# A helical minibinder against a *Heliobacterium chlorum* methyl-accepting chemotaxis protein

The starting design was a 73-residue minibinder that laid two helices along a helical stretch of this chemotaxis protein.

Target: DDGKISITETNSSISTVIKETSNSQKDLELISNRVDELHQSASRIDNLVSSVKSISNKTNLLALNAAIEAARVGEFGRGFAVVADEIRTLANQSQLSVEQITKQLGYIRSEVENMNTSFHNMDKSFEQNSLAVNVV

Starting design: SRKKLRILKKFAKRQRRIIRKMGKKIDKVADRIEEKGILGALEEFQELLEELEEAVEEFSENNEEQEEELAEA

The two are predicted to dock like this:
Amino acid sequence: DDGKISITETNSSISTVIKETSNSQKDLELISNRVDELHQSASRIDNLVSSVKSISNKTNLLALNAAIEAARVGEFGRGFAVVADEIRTLANQSQLSVEQITKQLGYIRSEVENMNTSFHNMDKSFEQNSLAVNVV
Amino acid sequence: SRKKLRILKKFAKRQRRIIRKMGKKIDKVADRIEEKGILGALEEFQELLEELEEAVEEFSENNEEQEEELAEA
Repeated sequence: DDGKISITETNSSISTVIKETSNSQKDLELISNRVDELHQSASRIDNLVSSVKSISNKTNLLALNAAIEAARVGEFGRGFAVVADEIRTLANQSQLSVEQITKQLGYIRSEVENMNTSFHNMDKSFEQNSLAVNVV
Repeated sequence: SRKKLRILKKFAKRQRRIIRKMGKKIDKVADRIEEKGILGALEEFQELLEELEEAVEEFSENNEEQEEELAEA
């Protein structure tokens, strides 16, 4: 009768809270793993960016040396000097692009750290749900 | 108290909905990253993190609302 139905509804509601909390914890763990995987993929770009930065620095230096040598031979080197200057400009532009990518990766790393802290705090909320259900 | 349990159930379901939205956002970005170059992929990842932060704020507001309703019960 009414008392028995109320106990059944109470047990069903408790089960629902526990189930929803457990499913949320499982999904949060999957989400955290997916964020870490994306971050690892982005971090592999760090190696490529470092290589491009090194190549750009070497290209800039080689082009500078070529421009100096072209100037030393006077009018015989004038065409070579123009090409060397253009190569140097491209190397400088590449280095600026690499610096922008490096800065963006730094922002992403900081945001991932903040997000992982938020996930930890969300786990605390799920523990509070479990405790609250036991007290009710 | 049945009133407190009803409140806990309501907000647990809301928490679950927020978490599922976060999962859908991640899945969408994973698909886009496969189609983009390096700079595009980084921009999408940064946008994803910003959208996840909004969901975290919604989660926090939900918890505060739950606490207020439980205190009144």

Binder helix 1 ran from target S6 to R34, where binder R16 and D27 formed salt bridges with target D27 and R34. Helix 2 ran back along target residues 101 to 126, with binder L42 and F45 also reaching target I45 and L38, respectively.

All structures and effects here were computed, so each verdict reflects a prediction and not an assay. Substitutions were carried forward only when a variant improved on the running best.

## L to A at position 39

This helix 2 substitution was computed to be unfavorable. Binder L39 had packed against target I101, and with alanine the complex could not be placed reliably. A methyl group was probably too short to cover that hydrophobic spot.

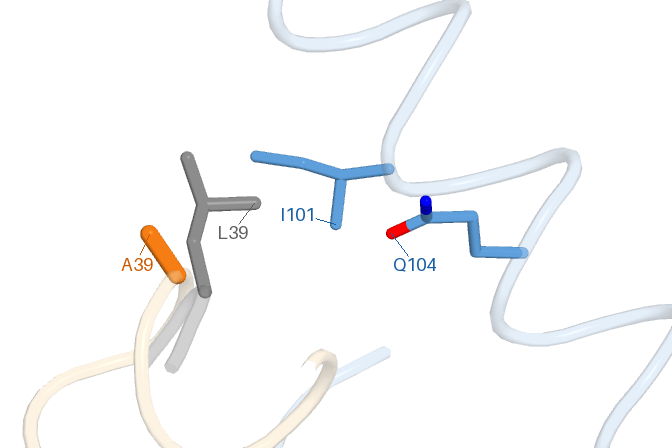
L to A at position 39 near target I101 and Q104, with the old side chain gray, the new one orange and target residues blue. The close-ups each come from a single predicted structure, whose polar contacts are dashed; the discussion ignores those that don't recur across predictions.

## I to K at position 33

Lysine here, in helix 1, was computed to be strongly unfavorable. Binder I33 had only grazed target L38, yet the variant had no dependable pose. So light a contact hardly explains the loss; the charge may have disturbed the binder's own packing.

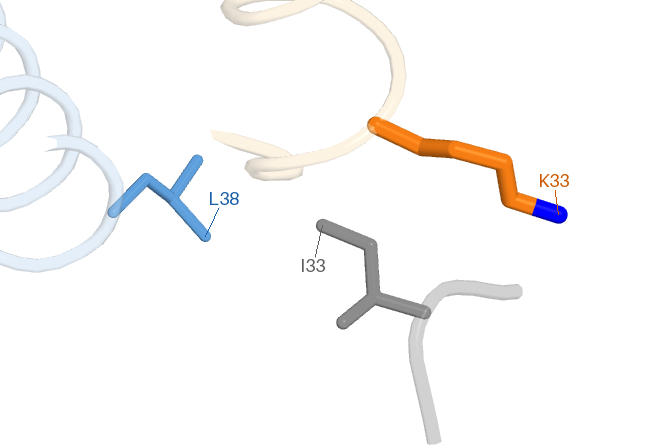
I to K at position 33 near target L38, overlaid on the earlier pose.

## L to E at position 48

Glutamate at this helix 2 site was computed to be highly unfavorable. Binder L48 also just brushed target L38, and the binding mode again became uncertain. Burying a carboxylate in nonpolar surroundings could account for this.

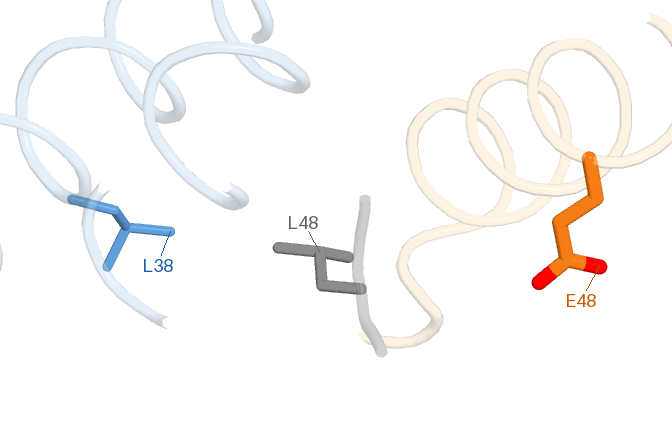
L to E at position 48 near target L38, superimposed on the earlier pose.

## R to N at position 2 and I to V at position 26

These helix 1 substitutions were computed to be favorable and gave a new running best. Binder N2 hydrogen-bonded to target T10, whereas R2 had bonded to S6. The smaller binder V26 still packed on target R34 but gave up I31. Neither substitution was tested alone, so the credit could not be divided.

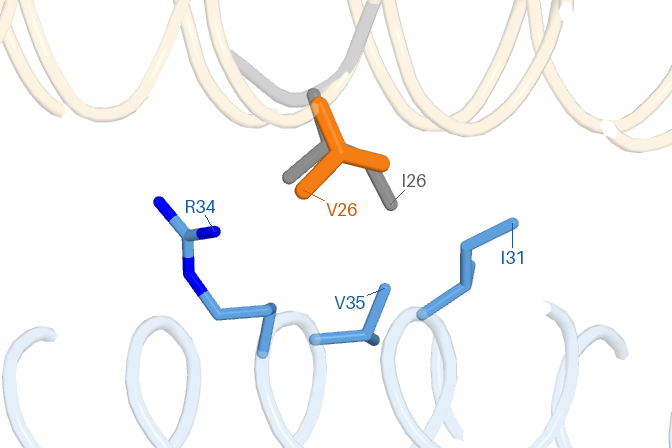
I to V at position 26 with target I31, R34 and V35.

## L to D at position 39 and L to N at position 48

Together, these helix 2 substitutions were computed to be very unfavorable. The binder leucines had met target I101 and, lightly, L38; their short polar replacements left no credible pose. Either could have been responsible.

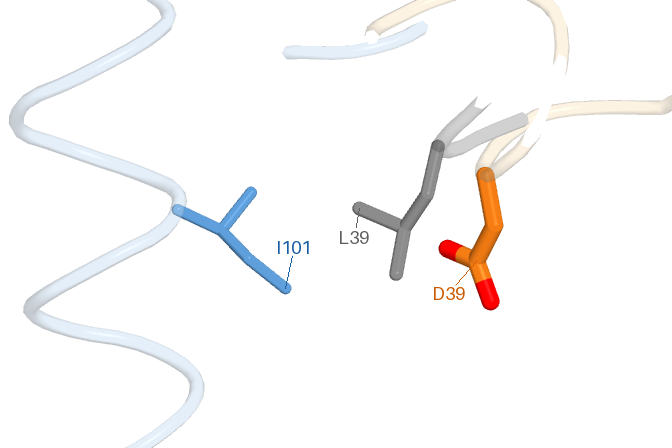
L to D at position 39 beside target I101.

## N to L at position 62

Leucine at this helix 2 position was computed to be favorable and was carried forward. Neither side chain touched the target consistently. Elsewhere, binder R16 gained a salt bridge with target E20, while binder N2 lost its bond to target T10. Leucine favors helices more than asparagine does, so the benefit may have come indirectly from a steadier helix.

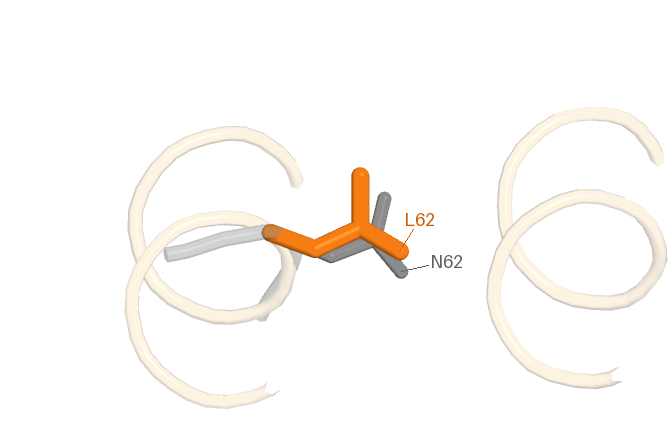
N to L at position 62, with no target residue close enough to draw.

## S to L at position 1 and R to W at position 20

This pair was computed to be about neutral. At the binder's N-terminus, L1 packed against target V136, which serine had only skimmed. In helix 1, W20 made no lasting contact, where arginine had brushed target D27. The added hydrophobic surface brought no net gain.

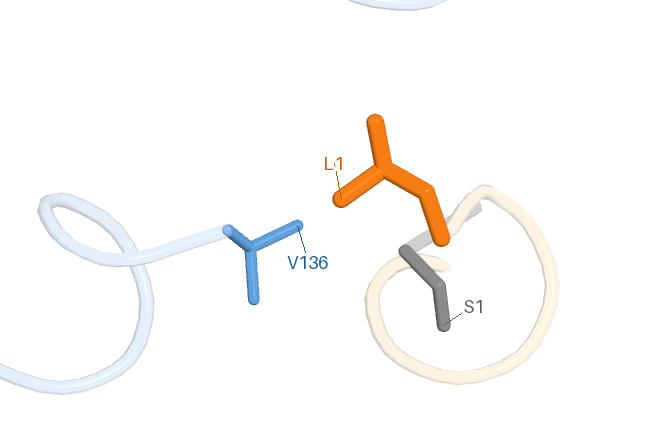
S to L at position 1 beside target V136.

## L to F at position 8 and L to K at position 48

The computed effect of this combination was strongly unfavorable. Binder L8, in helix 1, had rested on target A132 and V133, and binder L48 had lain near target L38. No reliable pose remained. The charge at 48 may have been enough, so phenylalanine could not be judged separately.

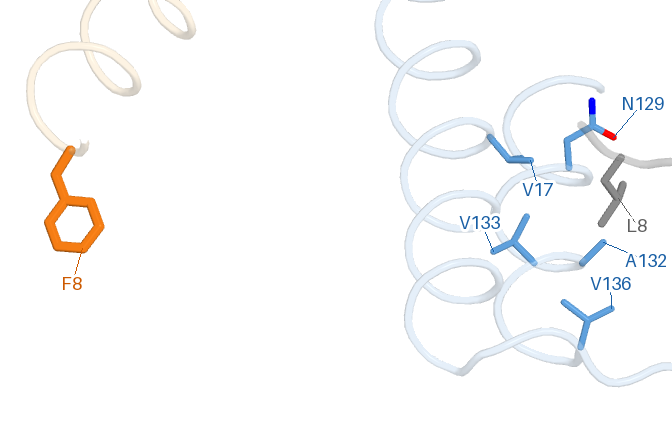
L to F at position 8 near target A132 and V133, overlaid on the earlier pose.

## A to Q at position 12 and M to F at position 22

These larger helix 1 residues were computed to be markedly unfavorable. Where alanine had made only light contact, binder Q12 packed on target V17 and E20 and hydrogen-bonded to T21 and the V17 backbone. Binder F22 kept target F119 but traded M122 for I31. Binder K13, I19 and L42 each lost a contact, suggesting that the extra bulk shifted the fit.

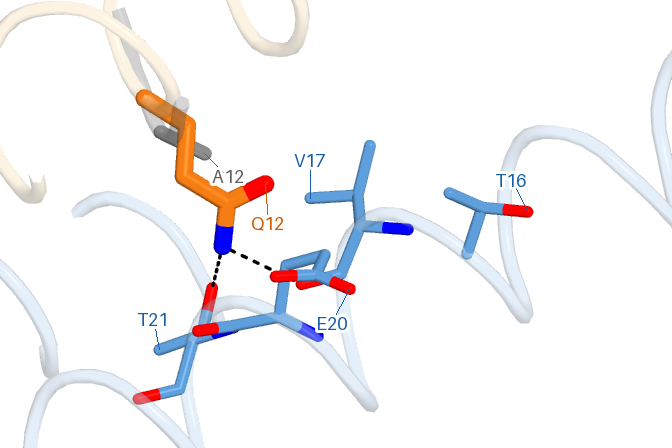
A to Q at position 12 with target T16, V17, E20 and T21.

## Q to N at position 46 and L to K at position 48

This helix 2 variant was computed to be heavily unfavorable. Binder Q46 had hydrogen-bonded to target Q104 and packed on Y107 and I108, but the variant's pose was too uncertain to interpret. Asparagine has less reach, though lysine at 48, next to target L38, again confounded the result.

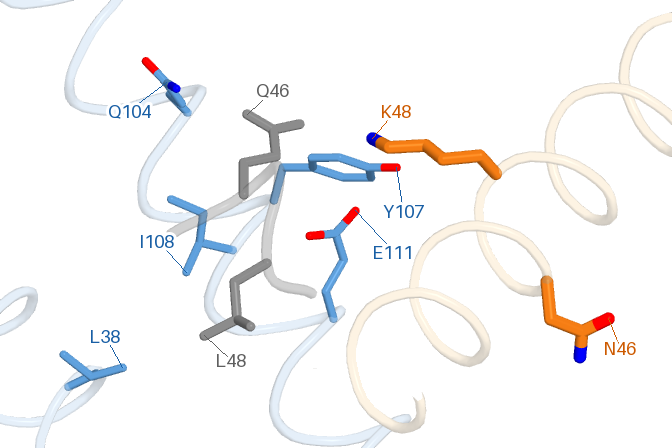
Q to N at position 46 and L to K at position 48 on the earlier pose, with target L38, Q104, Y107 and I108.

## L to A at position 48

Alanine alone was computed to be strongly unfavorable. It lost even the faint contact between binder L48 and target L38. Since no charge was introduced, the common thread at this position seemed to be loss of hydrophobic bulk, perhaps needed to brace the binder's helices.

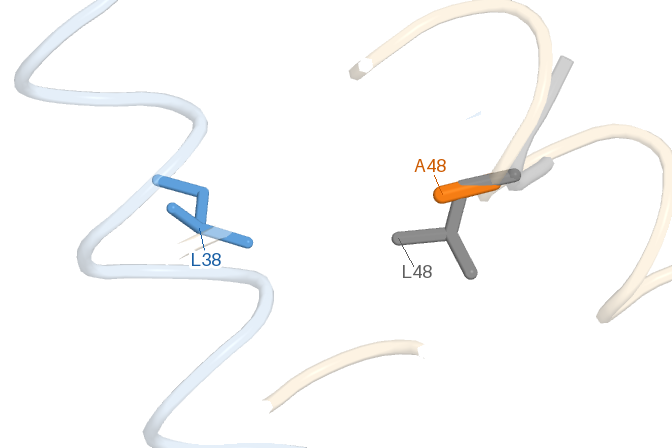
L to A at position 48 near target L38.

## L to E at position 52

This helix 2 substitution was computed to make little difference. Like leucine, binder E52 packed on target M115, and it added a hydrogen bond to S118. That polar partner may have helped offset the cost of the charge.

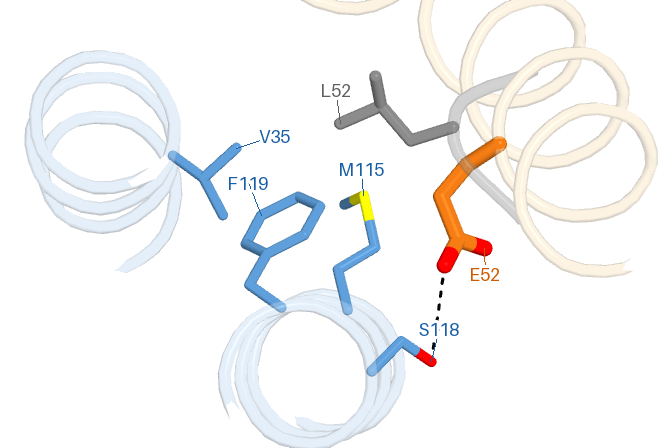
L to E at position 52 with target V35, M115, S118 and F119.

## N to I at position 63

Isoleucine here, late in helix 2, was computed to be sharply unfavorable. Binder N63 had hydrogen-bonded to target S125, and the variant could not be positioned with confidence. A wholly nonpolar side chain may have been a poor neighbor for that hydroxyl.

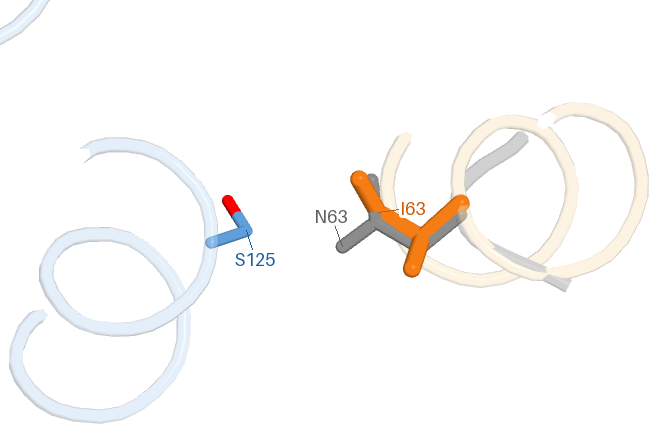
N to I at position 63 near target S125, superimposed on the earlier pose.

## L to M at position 8 and L to D at position 52

The pair was computed to be essentially neutral. The flexible binder M8 retained target A132 and V133 and also reached V136. Binder D52 still packed on target M115, without glutamate's bond to S118, so that bond seemed unnecessary for tolerating an acid here.

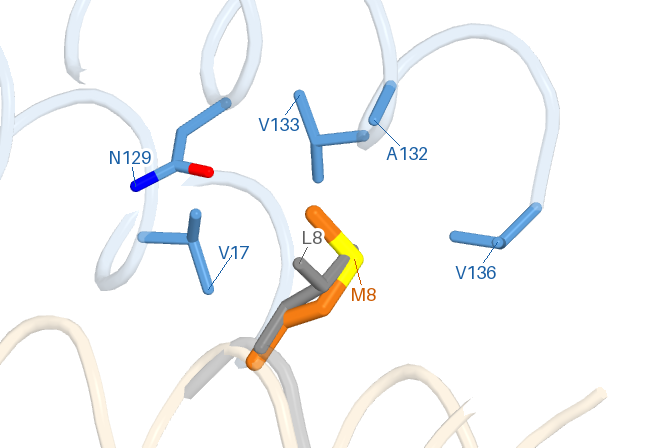
L to M at position 8 with target A132, V133 and V136.

## I to V at position 19 and Q to E at position 46

These substitutions were computed to be favorable, and the variant became the running best. In helix 1, binder V19 kept target D27 and F126 but released S24. In helix 2, binder E46 kept the hydrogen bond to target Q104 and the packing on Y107, but lost I108. Binder L42 gained packing on target Q104. These modest shifts did not clearly explain the gain or assign it to either substitution.

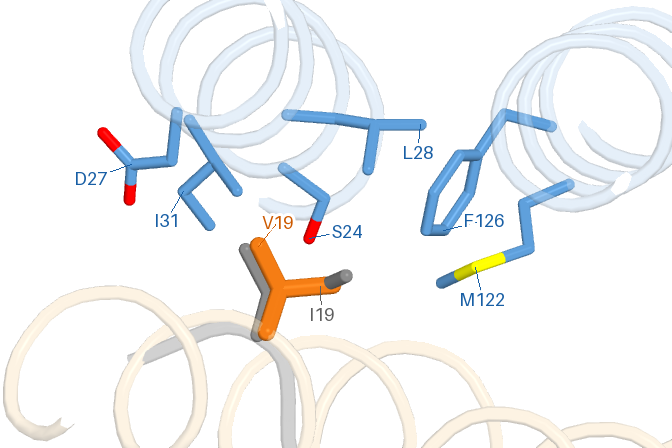
I to V at position 19 with target S24, D27 and F126.

## V to A at position 56 and N to T at position 63

This helix 2 pair was computed to leave things about unchanged. Binder V56 had packed on target S118, whereas alanine only grazed M115, S118 and M122. Binder T63 brushed target S125 without asparagine's hydrogen bond. New bonds from binder E50 to target Y107 and binder E53 to target S118 may have compensated.

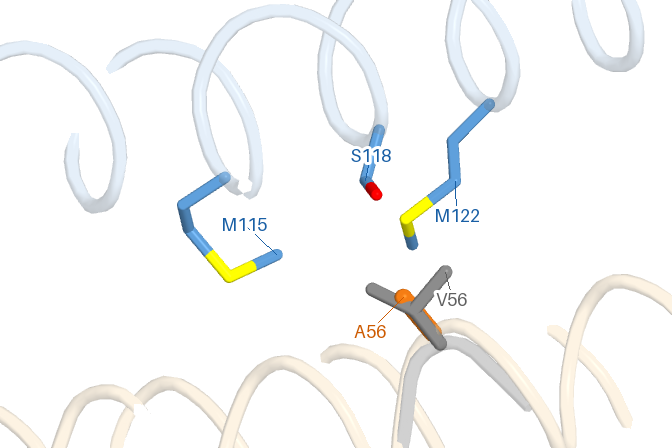
V to A at position 56 with target M115, S118 and M122.

## The best design and what the target wants

The best design, computed to be far more favorable than the start, carried R to N at position 2, I to V at positions 19 and 26, Q to E at position 46 and N to L at position 62.

Best design: SNKKLRILKKFAKRQRRIVRKMGKKVDKVADRIEEKGILGALEEFEELLEELEEAVEEFSELNEEQEEELAEA

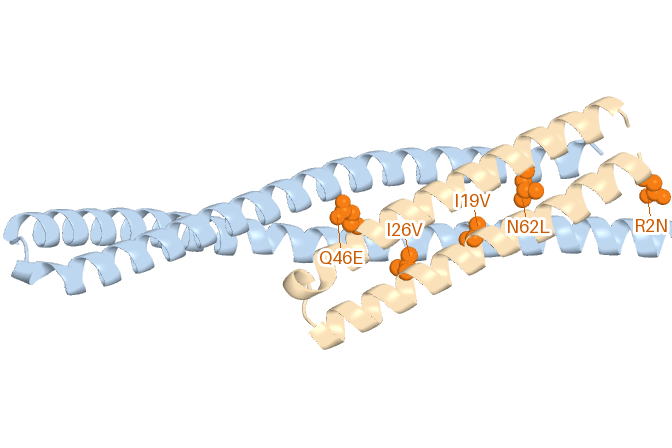
The whole complex, with the target pale blue, the binder pale orange and the substituted side chains as orange spheres.

The predictions favored a long hydrophobic seam. Binder L5, L8, V19 and M22 covered target I14, V133, F126 and F119, respectively. Binder L39, L42, F45, L49 and F59 covered target I101, L105, L38, V112 and M122. Polar links accompanied this packing: binder R16 to target E20 and D27, binder D27 to target R34, binder E46 to target Q104, and binder Q15 to target N129. Several of these positions were never varied, so their roles rested on modelled contacts alone.

On the binder, the predictions favored large aliphatic residues at 33, 39 and 48, a polar residue at 63, and leucine over asparagine at 62. Valine suited 19 and 26 in the combinations tried, and 52 tolerated acids. They argued against charge at 33 or 48, shortening 39 or 48, isoleucine at 63, and enlarging 12 and 22 together, even where that added hydrogen bonds.